# Fitting a nanobody to the acidic strands of a DUF2283 protein

How could a small binder grip a surface that mixed oily side chains with carboxylates? The first called for close nonpolar contact, while the second needed water or a polar partner. This was the problem posed by a DUF2283 domain-containing protein from Methanobacteriaceae.

Target sequence: MKNQFQLRKDYDLESDVLWLSIEDDYNYRESIGIGNVILDFDENCIPVAVEILDASKVLNLSKDSLKKDFNVKMDIYVDEDLIAIHAQFAFPNKKQIPVEKDFKTVNDINIPSREVGMVIGEF

Starting nanobody: QVQLVESGGGLVQVGGSLRLSCVVSGSTPSNNRMGWYRQAPGKRREMVADIDSSGSTIYAGSVKGRFTISRDNAKKTSYLQMNNVKPEDTGVYYCRLVTGKVYWGQGTQVTVSS

Computed backbone of the complex, before any changes:
């Protein structure tokens, strides 16, 4: 199985909710919450979407930046004890260091061990 | 076992009002968030409103000023007051509970007619 998926983005500026999902259709099964971040899994326990509430505050990015084009790379790691997301946000038309965020929680929903990448654009 | 049961859906005329309720059964942490999402046929679900355990609220732009989310912690219930409804509010409304784990209700249909 390939460990990387292409994502699409939807950002609602008024609610400040960022939605990132794989481009293909999927059958939702289950989610886990990590603070303001909700990670969705499909019927095969593959990560397929991330919802970020209060996204500008959580990511320390302006709402205008989130509304415009950006690249994102998310590495999702699951083992017996842990579910972790490492996210990098980059703005291709700006000379700045990528914004990095980490989210982690205990694996109390028994998702099988795996490592998955999710991207918009190039890193 | 945690279960969420929505009620209050149905037919409502444009400009009218409707109140949805979501009752949580089972044992849950008091520090949680409750939300309402909706889905029209052929579209992905969308967030309508969210309320955390402190009472802080988030609304989609399409419903701000018309809908109000509230919660009654003693009854383990969230409410969505829908005022001045529009045809685009038609869809299946789902409640959501986030505790670390995420739970969904079965959905309740809301249909706005002219």
């Amino acid at each position: 199985m390939k460990n990387q998926f292409q994502l699409r983005k939807d950002y609602d500026l008024e609610s400040d909710v960022l939605w990132l999902s794989i481009e293909d259709d999927y059958n939702y099964r289950e989610s886990i919450g990590i603070g303001n971040v909700i990670l969705d899994f499909d019927e095969n326990c593959i990560p397929v979407a991330v919802e970020i509430l209060d996204a500008s505050k959580v990511l320390n990015l302006s709402k205008d930046s989130l509304k415009k084009d950006f690249n994102v790379k998310m590495d999702i790691y699951v083992d017996e004890d842990l579910i972790a997301i490492h996210a990098q946000f980059a703005f291709p038309n700006k000379k700045q260091i990528p914004v990095e965020k980490d989210f982690k929680t205990v694996n109390d929903i028994n998702i099988p061990s795996r490592e998955v990448g999710m991207v918009i654009g190039e890193f | 076992q945690v279960q969420l049961v929505e009620s209050g859906g149905g037919l409502v005329q444009v400009g009218g009002s409707l109140r949805l309720s979501c009752v949580v059964s089972g044992s849950t942490p008091s520090n949680n968030r409750m939300g309402w999402y909706r889905q029209a046929p052929g579209k992905r679900r969308e967030m309508v409103a969210d309320i955390d355990s402190s009472g802080s609220t988030i609304y989609a732009g399409s419903v701000k000023g018309r809908f109000t989310i509230s919660r009654d912690n003693a009854k383990k219930t969230s409410y969505l007051q829908m005022n001045n409804v529009k045809p685009e509010d038609t869809g299946v409304y789902y409640c959501r509970l986030v505790t670390g784990k995420v739970y969904w209700g079965q959905g309740t249909q809301v249909t706005v007619s002219s």

All structures and outcomes here were computed, and none was measured. Numbering ran sequentially along each chain, without an antibody scheme. Each mutant carried one binder substitution and was compared with the working design, the best so far.

## CDR3 and CDR2 against the target

G100F, in CDR3, was expected to hurt. Phenylalanine kept glycine's backbone hydrogen bond to target G33 and added contacts with target I32, T105, V106, D108 and I109. However, binder Y37 no longer rested against target E51, suggesting that the ring was accommodated at a cost elsewhere.

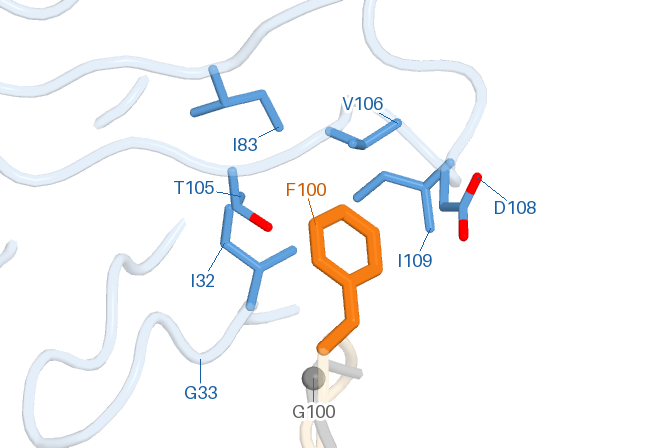
G100F near target I32, G33, T105 and D108, with the old side chain gray, the new one orange and target residues blue. These views use one predicted model apiece and draw its polar contacts as dashes; some don't hold up in repeat predictions, and the text doesn't count them.

With R96E, also in CDR3, the modelled interface deteriorated. Arginine had lain against target I38 and formed a salt bridge with target E51. The mutant could not be placed reliably, perhaps because two negative charges would have faced each other.

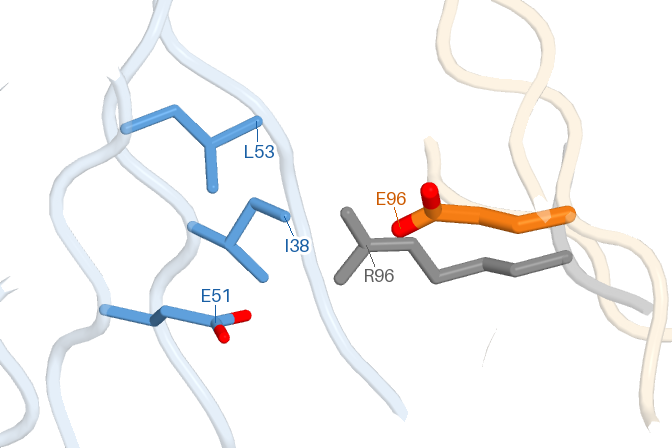
R96E with target I38, E51 and L53.

I58T, in CDR2, ranked lower. Isoleucine had leaned on target S15, which the smaller threonine only grazed. Binder K64 gained a salt bridge to target E14, but the backbone bond between binder G100 and target G33 disappeared. Position 58 seemed to need more reach.

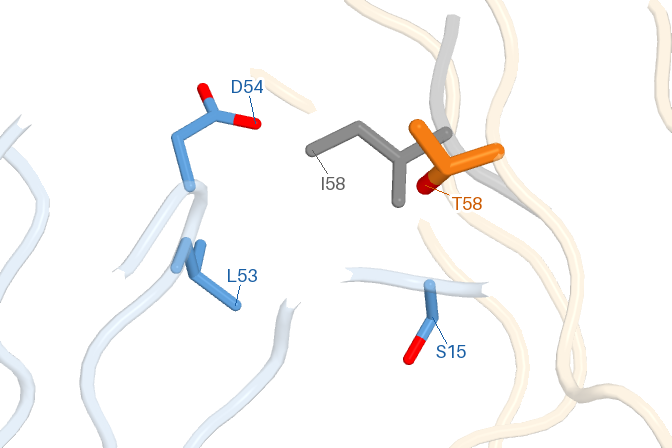
I58T beside target S15, L53 and D54.

Back in CDR3, V98L was predicted to boost binding. Valine had only brushed target G33, whereas the longer leucine lightly touched target G35, N36, I38 and L53. Binder K64 and K101 gained salt bridges to target E14 and D108, although binder R96 lost its bridge and G100 its backbone bond. The gain may have come from this resettling, and V98L entered the working design.

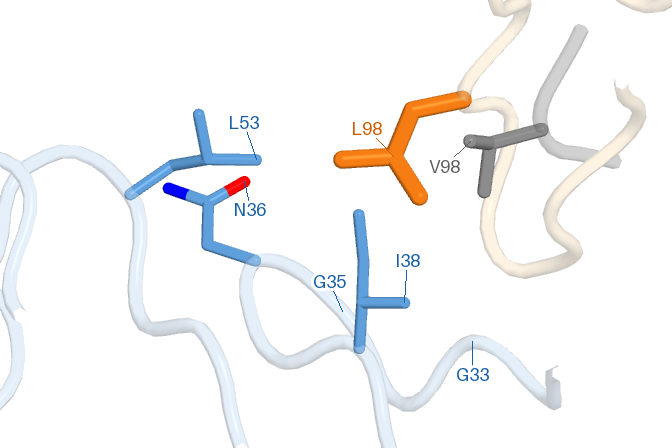
V98L among target G33, G35, N36, I38 and L53.

## CDR1 and the neighbouring loops

P29S, in CDR1, was expected to hurt badly. Proline had made no lasting contact with the target, yet the serine mutant had no dependable placement. Proline restricts the backbone, so it may have held the loop in shape.

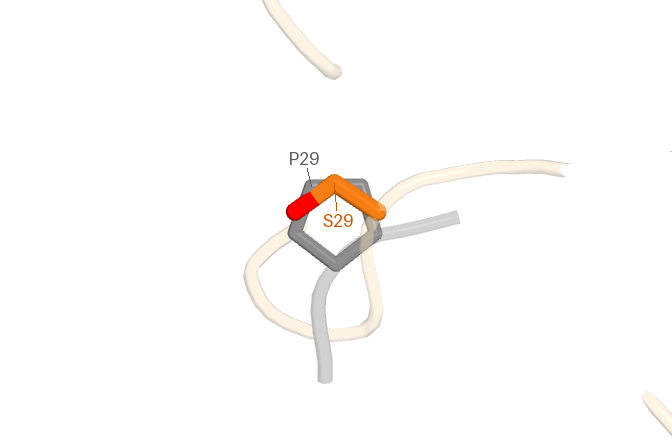
P29S, with no target residue near enough to draw.

L98N left predicted binding essentially unchanged. Asparagine, polar but similar to leucine in shape, skimmed target G33, G35 and I38. Binder R96 recovered its bridge to target E51 while binder K101 lost its bridge to target D108, apparently an even trade. Leucine stayed.

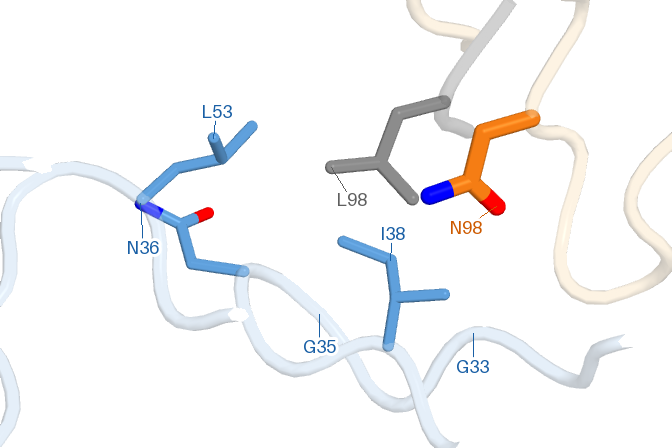
L98N with target G33, G35, N36, I38 and L53.

With N31D, in CDR1, the modelled interface improved. Neither asparagine nor aspartate touched the target consistently, and no other contacts changed, so the contacts offered no explanation. The working design now carried V98L+N31D.

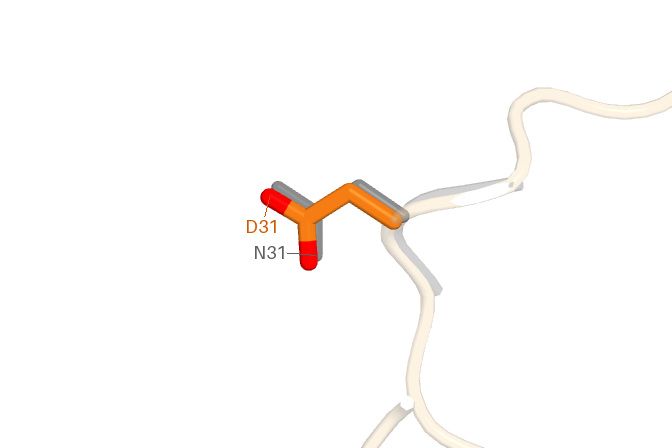
N31D, with no target residue within drawing range.

Y59R, in CDR2, ranked about level. Like tyrosine, arginine merely grazed target E14 and S15, and its charge found no salt bridge. Extra contacts from binder R33 and K64 brought no clear benefit, and tyrosine remained.

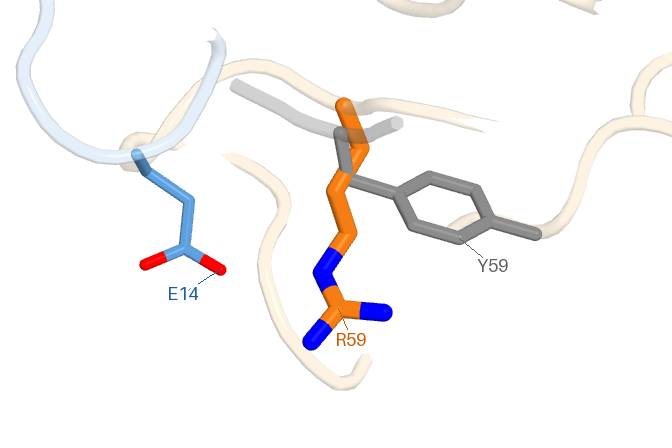
Y59R next to target E14.

## CDR3 along the target strands

L98I sharply reduced predicted binding. Isoleucine pressed against target I38, replacing leucine's broad, light touch. Binder R96 regained its salt bridge, but binder R33 and K101 lost theirs to target D54 and D108, and binder M47 left target V17. Branching next to the backbone may have shifted the loop unfavorably.

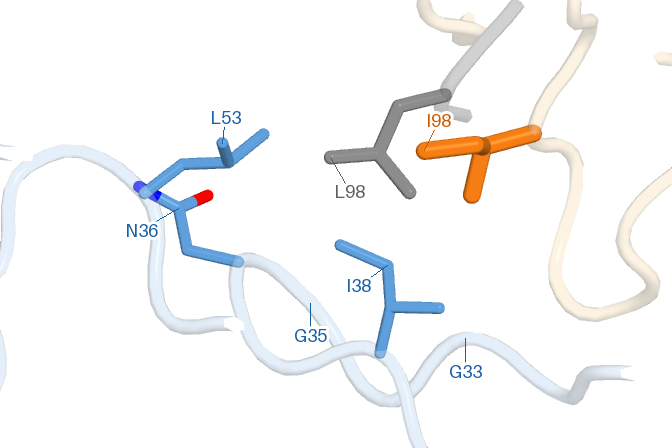
L98I among target G33, G35, N36, I38 and L53.

G100H made no appreciable difference to predicted binding. Glycine had by then only skimmed target G33, I34 and G35. Histidine met target I32 and hydrogen-bonded to target G33, T105 and D108, but binder R33 and K101 lost their salt bridges. Its polar ring perhaps offset costs that phenylalanine could not, and glycine was kept.

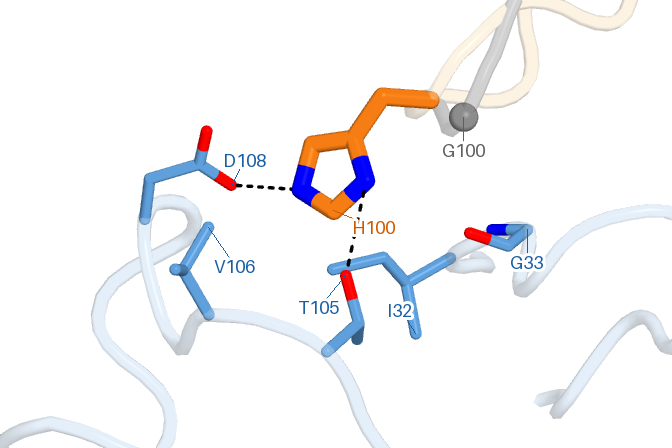
G100H near target I32, G33, T105 and D108, with the old binder laid onto the new pose.

R96K was predicted to diminish binding greatly. Lysine kept both the positive charge and arginine's faint contacts with target I38 and L53, while binder M47 lost target V17. Those contacts hardly explained so large a drop, but charge alone appeared insufficient.

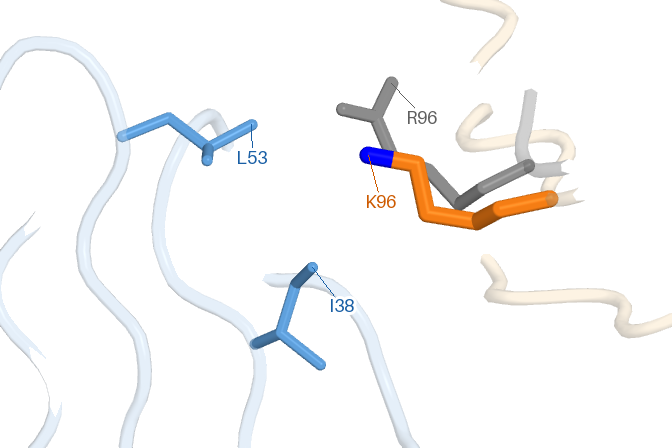
R96K with target I38 and L53.

R96N also ranked far lower. The short, neutral asparagine brushed only target I38, and binder M47 again lost target V17. Since all three replacements had failed to match arginine, its length and flat guanidinium group probably mattered together.

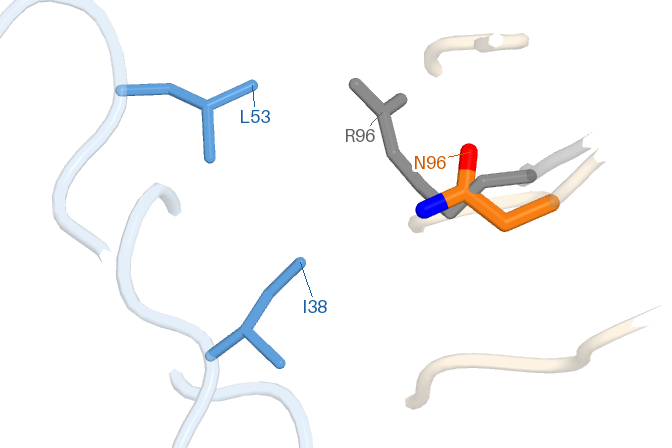
R96N with target I38 and L53.

## CDR2 and CDR3 on either side of the site

I58K was expected to help. Isoleucine had by then only grazed target S15, whereas lysine lay against it and formed a salt bridge with target D54. Binder R33 also gained contact with target L53. A long, positively charged side chain plausibly suited this acidic loop, and the working design became V98L+N31D+I58K.

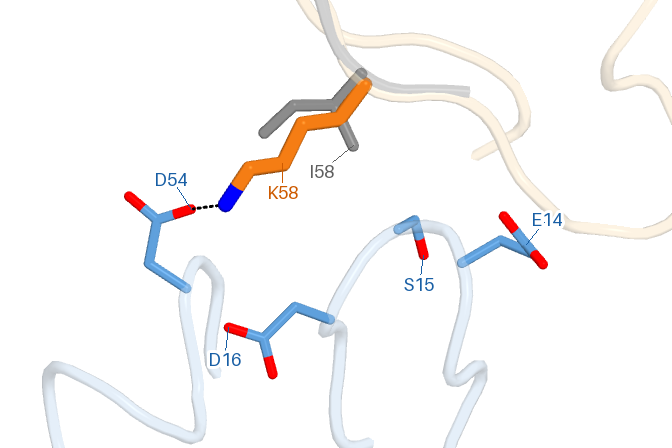
I58K near target E14, S15, D16 and D54.

With V102T, in CDR3, the modelled interface deteriorated severely. Valine had nestled against target S31, I32, G33 and I38. Threonine exchanged those contacts for a hydrogen bond to the backbone of target G33, and binder W104 lost its bond to target S31. The two side chains are nearly the same size, so nonpolar character was probably what counted.

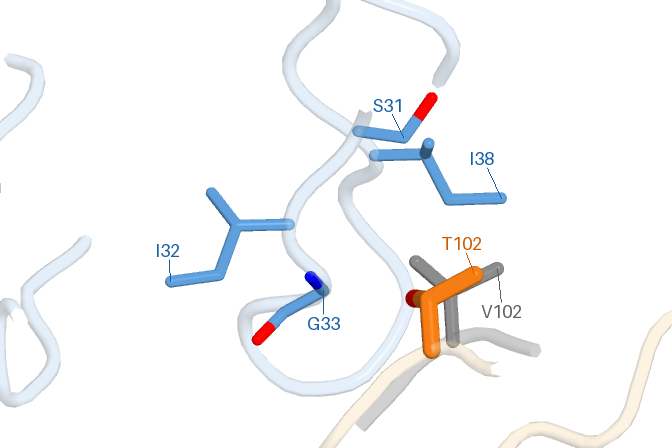
V102T against target S31, I32, G33 and I38.

L98A was predicted to diminish binding steeply. Leucine had lightly touched the target's G33 to I38 stretch and L53, but alanine made no sustained contact. Binder R33, M47 and K101 lost contacts too. Leucine's light touch may therefore have positioned much of the interface.

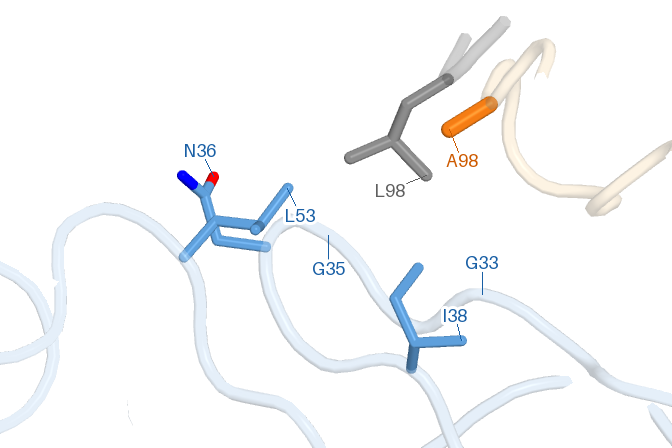
L98A with target G33, G35, N36, I38 and L53.

For Y59F, predicted binding was about the same. Both residues hydrogen-bonded to target S15 through the backbone, which needed no tyrosine hydroxyl. The working design kept tyrosine.

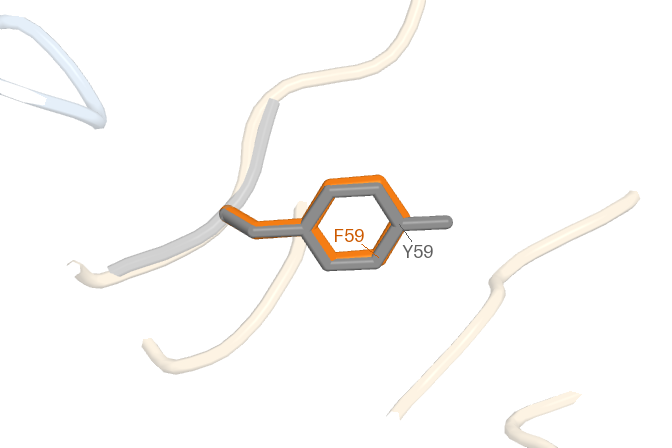
Y59F, with no target residue close enough to show.

L98I, now tried alongside K58, again ranked far lower. Isoleucine once more concentrated its contact on target I38. Binder M47 moved from target V17 to S15, and binder R45 lost both target Y28 and its salt bridge to target D40. As before, restoring the bridge from binder R96 to target E51 did not compensate.

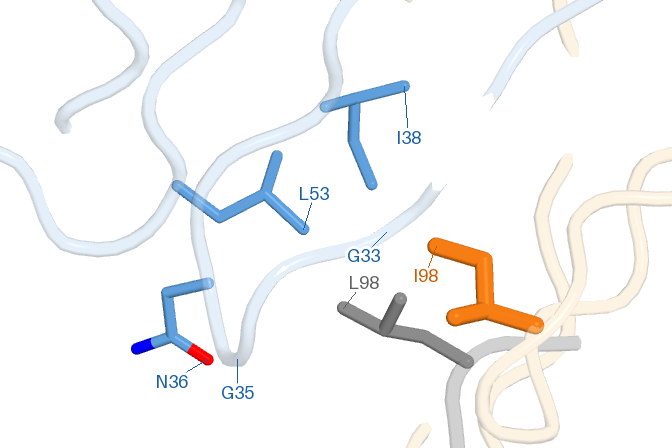
L98I in the K58 background, with target G33, G35, N36, I38 and L53.

## What this surface asked of a binder

The best design overall was V98L+N31D+I58K, which ranked far higher than the start and had a confidently predicted interface.

Final nanobody: QVQLVESGGGLVQVGGSLRLSCVVSGSTPSDNRMGWYRQAPGKRREMVADIDSSGSTKYAGSVKGRFTISRDNAKKTSYLQMNNVKPEDTGVYYCRLLTGKVYWGQGTQVTVSS

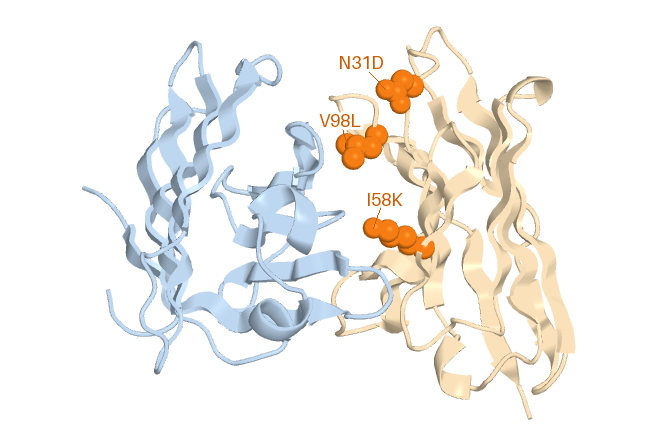
The final complex, with the target pale blue, the binder pale orange and side chains differing from the start as orange spheres.

The predictions favored positive side chains facing the target's acids. Binder R33 and K58 paired with target D54, while binder R44, R45, K64 and K101 paired with target D10, D40, E14 and D108, respectively. Binder Y37 hydrogen-bonded to target E51, and binder M47 covered target V17. Of these binder positions, only 58 was varied.

In CDR3, the models favored nonpolar valine at 102, arginine at 96, and leucine or asparagine at 98. Both of those last two branch one carbon further out than valine or isoleucine, suggesting that shape mattered more than polarity there. Binder P29 and D31 were preferred despite lacking steady target contacts, while position 59 tolerated both replacements.

The predictions argued against threonine at 58 or 102, isoleucine or alanine at 98, phenylalanine at 100, and giving up P29 or R96. They favored added contacts only when the interface as a whole could afford them.